# A nanobody against a Demequina RraB domain protein

The surface we are looking at is a stretch of beta strands, bordered by helices and loops, where acidic side chains lie beside hydrophobic ones. It belongs to a regulator of ribonuclease activity B domain-containing protein from Demequina, and our binder is a nanobody.

Target sequence: MGLFSSLTGGRRKRVEPYGLWSDDAEQLERFVERGGAAEVPRDSEFSVSFSKEEAAREAGKALAEQRMRGELVAPSHGVDEWSILIYGRDQPLVPDFLRETVDMVERVAAEHGGEYEGWVAMYTAQEKAEWGVEPLFED

Starting nanobody: QVQLVESGGGLVQPGRSLRLSCAASGYPLRNQNMAWYRQAPGKQRELVASIETSGSTKYADSVKGRFTISRDNGKNTVYLQMNSLKPEDTAVYYCNVVDNDYWGQGTQVTVSS

In silico complex, binder last:
């Protein structure tokens, strides 16, 4: 079991008025505090993990049935867990989107013995250009 | 909440080594390409090294052969081994989750004779 699975699966509380987990609400607040434009659509990534490949594959099928775009990731580099990365494509980082997405992915993960591990938000293409932060390496 | 905390900086003489660490919490780093940047006073932040989820690494020309980026996904940590340090390496070093706005607070490296 990975460290993040334990941490993200630990005690969290829903906060009002949005019904977000407190950790998710804090993460959104800090994103906005740093100047992030939450209203501007962007890509985001949500992570769930499983101890067994079969459980991850079954959860992936269940997520696909909910029209969630995901990628199955095998264990590597010191991690024994299977992961599914679920992508929010071109969506504003608003509380309703976050709550609905987290609720869905966490529910499906739990139904298959997995754990929700959190989310990250990507820069928009415009933000990358404006901030001068270029990826070192293009594939 | 996603947090990155850099450590391992300090004052060292030219030719010496330092190892920087970037400990992450709130999201697994195994899913992310990671990078080290540095910023000297009055200069723009420049890219130093990156490491992909695959483990593939790339380096700025100024540090090739001297610096090594690595990751330990089990510890949710990225490292920068800095050998043969030069005064021009003096800067605040930041780790970053590539393509997103998660940065550490930085750790100061000063190379001075």

Numbering runs sequentially along each chain, without an antibody scheme. Every structure and every change in binding here is computed, and none has been confirmed by measurement. Each design is built on the best so far, the incumbent, and compared with it. Replacements are always in the binder, and the partners they touch are the target's.

## Across the three binding loops

We begin with lysine in place of Arg30, threonine in place of Ser50 and glutamate in place of Tyr102. In CDR1, Arg30 pairs with target Glu81 and Glu117. Ser50 in CDR2 touches Phe137, and Tyr102 in CDR3 contacts Gln27, Arg34 and Val120. The set is predicted to be tolerated, with no real gain, so the starting design stays. Lysine keeps both salt bridges, Thr50 leaves Phe137, and Glu102 pairs with Arg34, perhaps offsetting the lost packing.

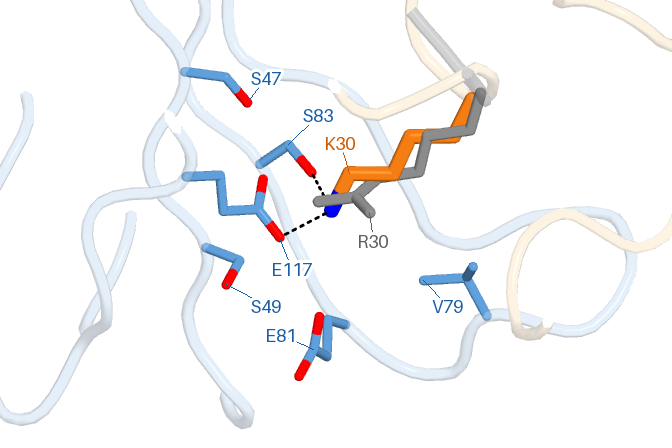
Lysine in place of Arg30 near target Glu81 and Glu117, with the old side chain gray, the new one orange and target residues blue, as in every close-up. The close-ups each come from a single predicted structure, whose polar contacts are dashed; the discussion ignores those that don't recur across predictions.

Next come alanine in place of Asn31 and asparagine in place of Asp101. Asn31 hydrogen-bonds to target Ser47, while Asp101 forms a salt bridge with Arg34 and bonds to Tyr123. The modelled interaction gets much weaker, and no reliable pose emerges. Asparagine has roughly aspartate's shape without its charge, so the salt bridge is one suspect, though alanine also removes a hydrogen-bonding group.

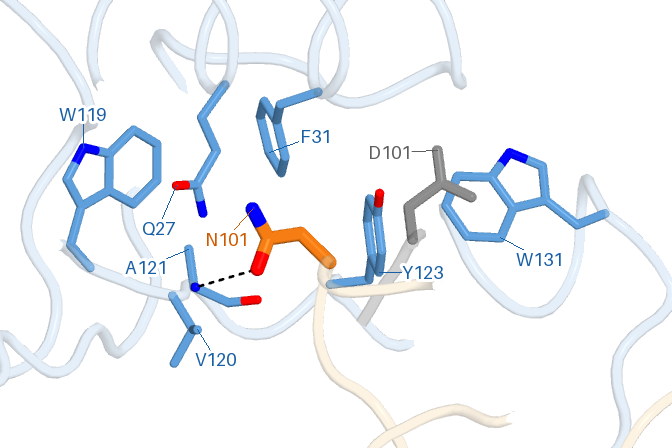
Asparagine in place of Asp101, near target Phe31 and Tyr123.

Now take tyrosine in place of Glu52, which has no lasting contact, and threonine in place of Asp99, which pairs with target Lys128 and bonds backbone to backbone with Tyr123. This is expected to be a far weaker binder. Its placement is too uncertain to tell us which replacement is responsible.

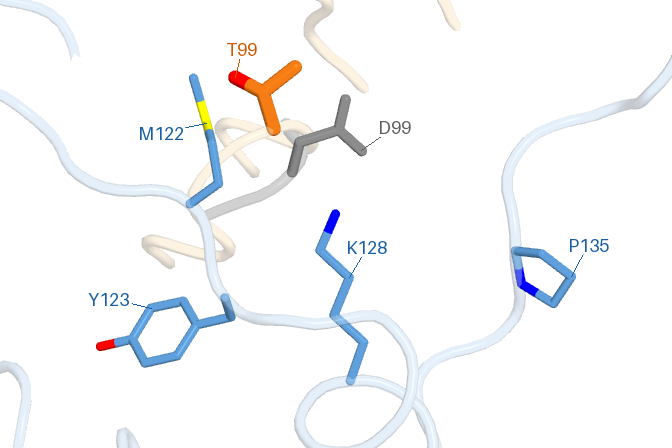
Threonine in place of Asp99, near target Tyr123 and Lys128.

The following design has proline in place of Tyr27, serine in place of Tyr59 and leucine in place of Asp99. Tyr27 lies across the target's strands around Val120 and hydrogen-bonds to Glu45. Tyr59 makes no steady contact, and Asp99 holds Lys128. By the score it is far inferior, with no dependable pose. Proline plausibly costs both the ring's packing and its hydrogen bond, besides constraining the loop.

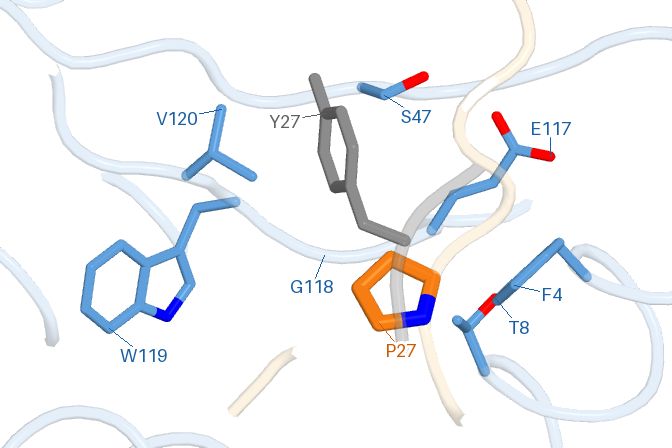
Proline in place of Tyr27, laid onto the earlier pose, near target Ser47, Trp119 and Val120.

Consider tyrosine in place of both Gln32 and Asp101, which engage target Glu45 and Arg34 respectively. The pair is predicted to be severely damaging. The model cannot settle on a pose, but bulky neutral rings may be poor partners for these charged residues.

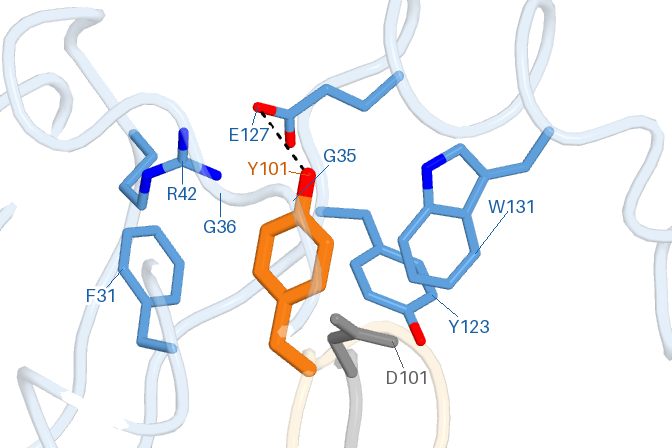
Tyrosine in place of Asp101, near target Phe31, Tyr123 and Trp131.

Then we have arginine in place of Pro28, which rests on target Ser47 and Glu117, and glutamate in place of Asp99, the partner of Lys128. The modelled interaction weakens sharply, leaving no trustworthy pose. Keeping the charge at 99 is not enough here, and losing proline may loosen CDR1.

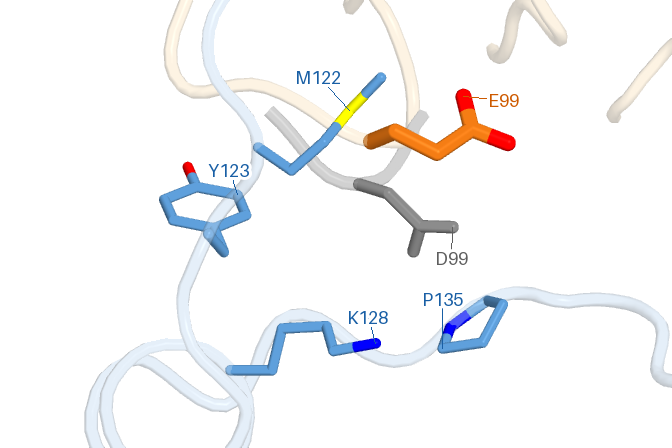
Glutamate in place of Asp99, laid onto the earlier pose, near target Tyr123 and Lys128.

## CDR3 and the segment around target Met122

Here we put tyrosine in place of both Asp99 and Asn100. Asp99 pairs with target Lys128, Asn100 touches Met122, and both bond to Tyr123. The modelled interaction gets stronger, and this design becomes the incumbent. In a shifted pose, Tyr99 keeps the backbone bond and packs against Met122, Lys128 and Pro135. Tyr100 covers Val120, Ala121 and Met122 and hydrogen-bonds to Glu45. Burying this largely nonpolar patch probably outweighs the lost salt bridge, though we cannot divide the credit between the rings.

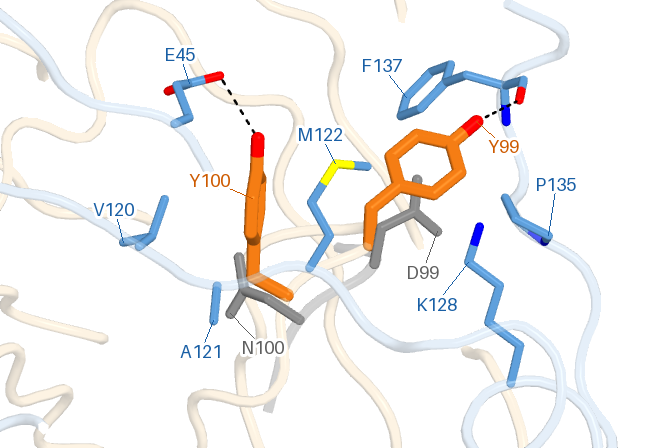
Tyrosine in place of Asp99 and Asn100, with target Glu45, Val120, Met122 and Lys128.

## CDR1, the target's strands and their borders

We move to isoleucine in place of Leu29, which has no steady partner, and aspartate in place of Asn33, which now touches target Phe137. The pair is predicted to be advantageous and is carried forward. Neither new side chain holds the target, but binder Gln1 gains a bond to Glu117, and binder Arg30 one to the backbone of Ala74. The benefit may be indirect, through the shape of the loop.

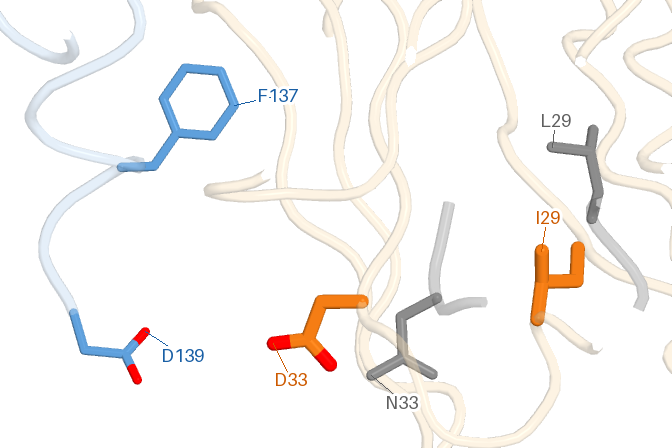
Aspartate in place of Asn33 and isoleucine in place of Leu29, with target Phe137 and Asp139.

On that background come tyrosine in place of Arg30, tyrosine in place of Lys58 and methionine in place of Asp101. The old residues contact target Ala74, Phe137 and Arg34 respectively, with Asp101 also against Phe31 and Tyr123. We should expect a much weaker binder. The pose moves, Tyr30 lies on the loop around His77, and Tyr58 has no steady partner. Met101 reaches Trp131, but its extra packing may not repay the lost salt bridge.

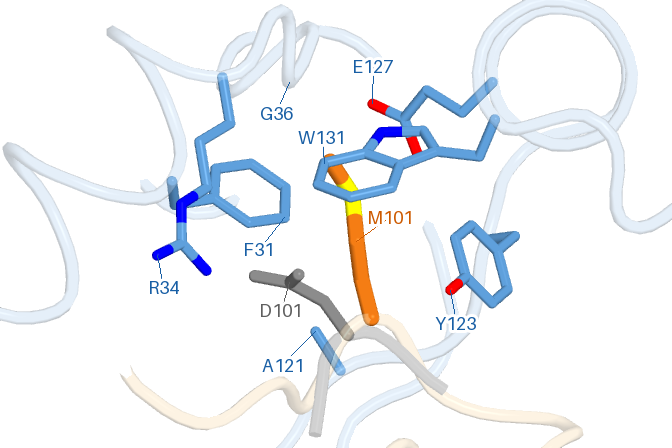
Methionine in place of Asp101, with target Phe31, Arg34, Tyr123 and Trp131.

Next are arginine in place of Gln32, serine in place of Thr53 and leucine in place of Val98. Gln32 only grazes target Glu45, and the other two have no regular contact. This design is superior by the score and takes over as incumbent. Arg32 forms salt bridges with Glu45 and Glu71, and binder Asn31 gains a hydrogen bond to Glu71. A long, positive side chain between two carboxylates is the likeliest explanation, although Ser53 and Leu98, still without steady contacts, could help indirectly.

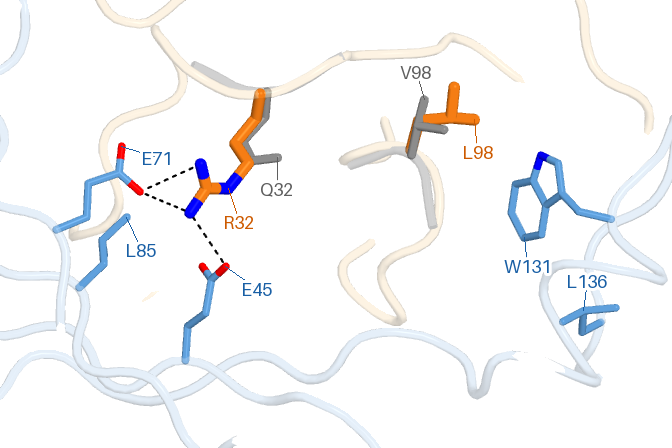
Arginine in place of Gln32 and leucine in place of Val98, with target Glu45, Glu71 and Leu85.

Now we try serine in place of Gly26, glycine in place of Pro28 and leucine in place of Asp101. The backbone of Gly26 bonds to target Ser47, Pro28 sits on Val73, Ser83 and Leu85, and Asp101 pairs with Arg34. The modelled interaction becomes far weaker, without a credible pose. Altered CDR1 geometry and the missing charge could both contribute.

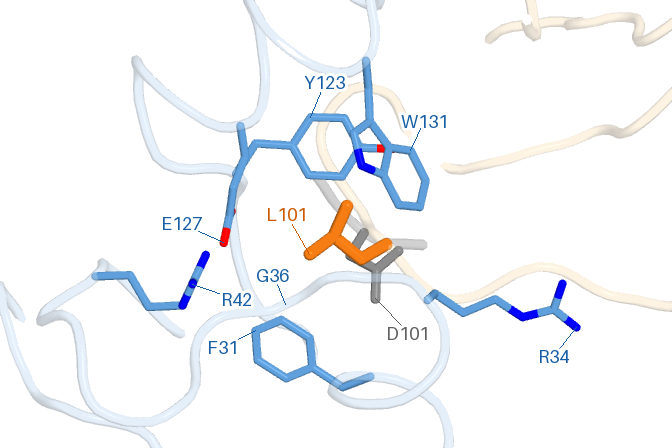
Leucine in place of Asp101, near target Phe31, Arg34 and Tyr123.

Another design carries asparagine in place of Tyr27, tryptophan in place of Asn31 and arginine in place of Tyr100. Both tyrosines bond to target Glu45 and pack on Val120, while Asn31 bonds to Glu71. The prediction is heavy damage. As the pose shifts, Asn27 makes only glancing contact, Trp31 lies on Val73 and Leu85, and binder Val2 lets go of Glu117. Arg100 does pair with Glu45, which suggests that charge alone cannot make up for the two rings.

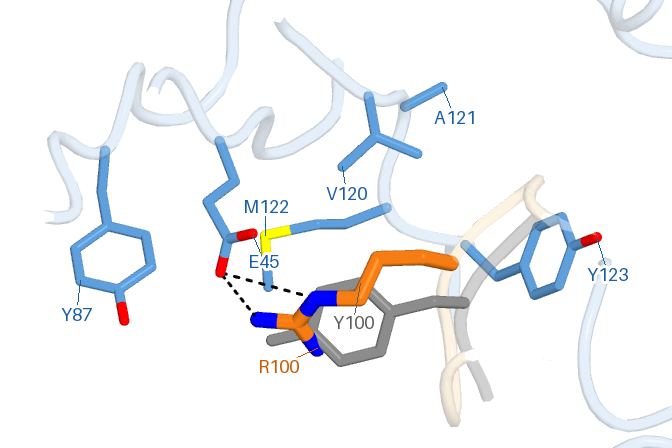
Arginine in place of Tyr100, with target Glu45, Val120 and Met122.

## The rim near the target's C-terminus

At the edge, we have tyrosine in place of Asp33 and threonine in place of Glu52, neither of which has a steady partner. The modelled interaction is essentially unchanged, and the incumbent stays. Tyr33 bonds to target Asp139 and Thr52 touches Phe137. Contacts with this tail may be too exposed to add much.

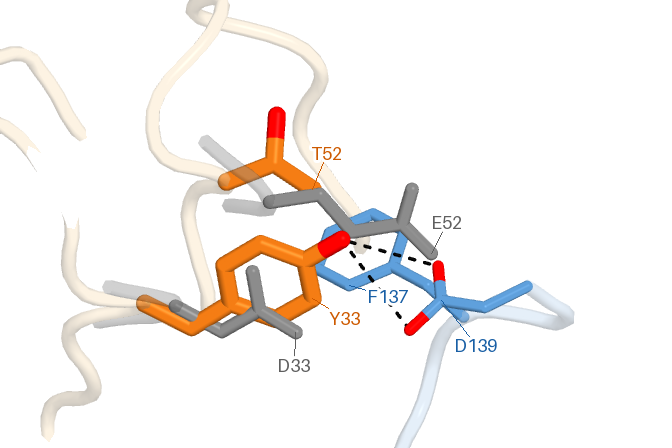
Tyrosine in place of Asp33 and threonine in place of Glu52, with target Phe137 and Asp139.

## Around target Glu45 and Arg34

Take phenylalanine in place of Tyr27 and aspartate in place of Asn31, residues that hydrogen-bond to target Glu45 and Glu71 respectively. Small as they are, these replacements give a far inferior score. The binder shifts, Phe27 keeps only Leu85, and Asp31 has no steady contact. Both hydrogen bonds are gone, and aspartate is probably repelled by the acidic surface.

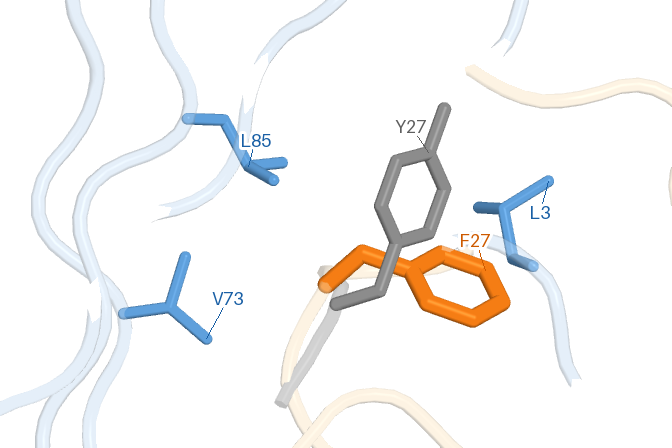
Phenylalanine in place of Tyr27, with the old binder laid onto the new pose, near target Val73 and Leu85.

Back in CDR3 come asparagine in place of Tyr99, which packs on target Lys128, and tyrosine in place of Asp101, the partner of Arg34. This is expected to be a weaker binder. Asn99 keeps the backbone bond to Tyr123, and Tyr101 packs widely, from Phe31 to Trp131. But the salt bridge disappears and the shifted pose detaches binder Val2 from Glu117, which may outweigh that packing.

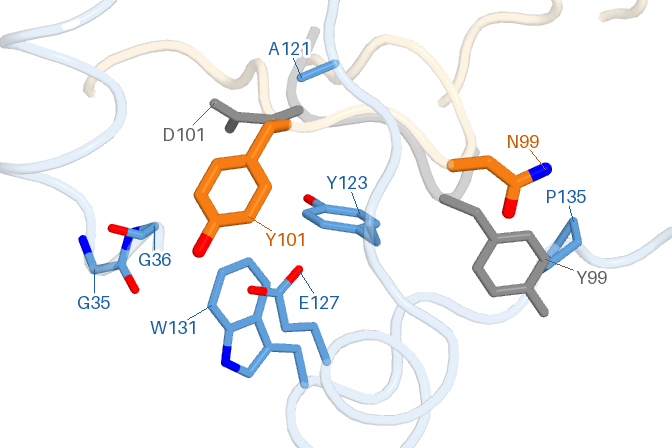
Tyrosine in place of Asp101 and asparagine in place of Tyr99, with target Tyr123, Trp131 and Pro135.

Then come tryptophan in place of Arg32, which bridges target Glu45 and Glu71, and isoleucine in place of Tyr102, which rests on Val120. The modelled interaction gets much weaker. Ile102 still touches Val120 in the altered pose, but Trp32 only brushes Glu45, and binder Asn31 loses Glu71. That points toward the missing positive charge.

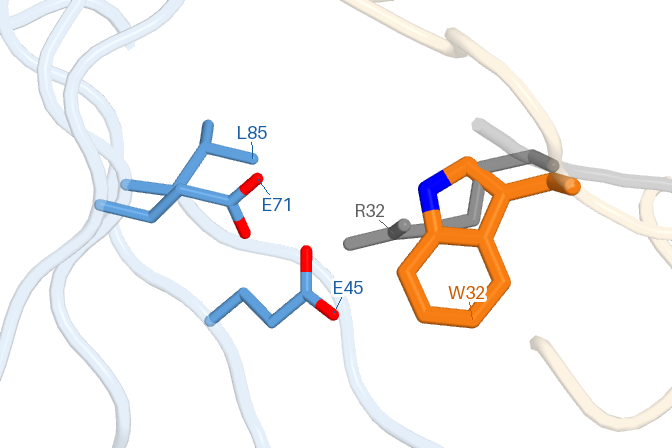
Tryptophan in place of Arg32, with target Glu45, Glu71 and Leu85.

We also have arginine in place of Tyr27, glutamate in place of Tyr99 and threonine in place of Asp101, whose partners include target Glu45, Lys128 and Arg34 respectively. Together they are predicted to be strongly damaging. Arg27 and Glu99 form salt bridges with Glu45 and Lys128, but the pose changes. Thr101 loses Arg34, and binder Arg32 loses Glu71, so the new ion pairs seem a poor trade for the old ones and the rings.

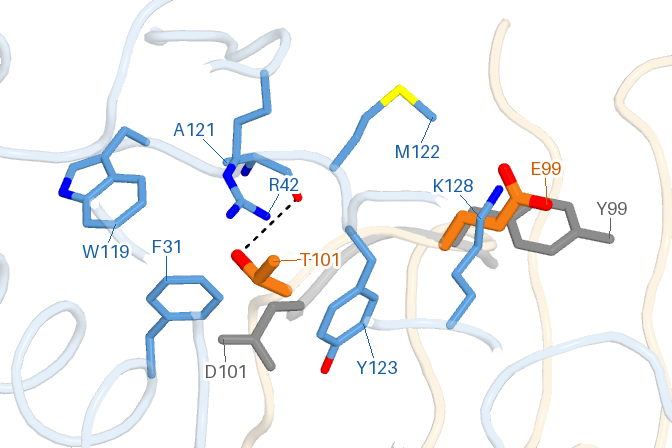
Threonine in place of Asp101 and glutamate in place of Tyr99, with target Phe31, Ala121, Tyr123 and Lys128.

Now take histidine in place of Tyr100, which bonds to target Glu45, and leucine in place of Asp101, which holds Arg34 and the backbone of Ala121. By the score, this design falls far below the incumbent. Both new residues still pack on the target in a shifted pose, but those polar links are lost. Packing alone seems insufficient here.

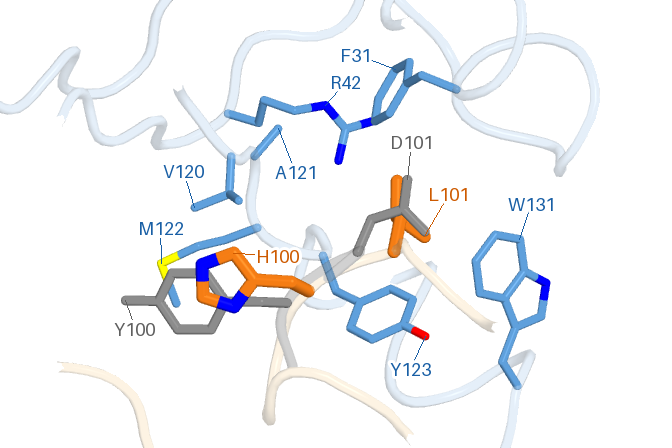
Leucine in place of Asp101 and histidine in place of Tyr100, with target Phe31, Val120, Met122 and Tyr123.

## What this surface asks of a binder

The best design overall is the one that introduced Arg32, Ser53 and Leu98, on top of Ile29, Asp33, Tyr99 and Tyr100. It is expected to be a far stronger binder than the start, and its modelled interface is confident.

Final nanobody: QVQLVESGGGLVQPGRSLRLSCAASGYPIRNRDMAWYRQAPGKQRELVASIESSGSTKYADSVKGRFTISRDNGKNTVYLQMNSLKPEDTAVYYCNVLYYDYWGQGTQVTVSS

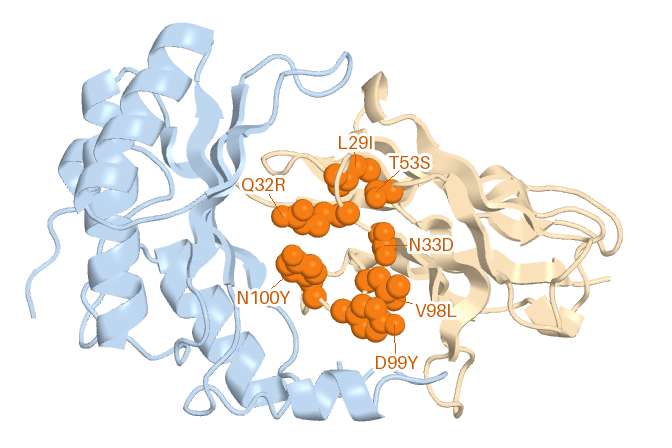
The final complex, with the target pale blue, the binder pale orange and side chains that differ from the start as orange spheres.

Replacements always came in groups, so each single-position preference is an inference. The predictions favor hydrogen-bond donors and positive charge facing target Glu45 and Glu71: tyrosines at binder positions 27 and 100, asparagine at 31 and arginine at 32. The two rings also cover the nonpolar surface around target Val120, with binder Pro28 nearby on Val73 and Leu85.

In CDR3 they favor tyrosine at 99, against target Lys128, and aspartate at 101, facing Arg34. Every design that replaced Asp101 is predicted to bind more weakly, however well the newcomer packs. Backbone bonds from binder positions 2, 26, 99 and 101 complete the modelled interface, while the rim at 33 and 52 appears permissive.

The things to avoid, on these predictions, are an acid at 31, an aromatic ring at 32, a neutral residue at 101, and giving up the interface tyrosines at 27, 99 and 100, even for a new salt bridge.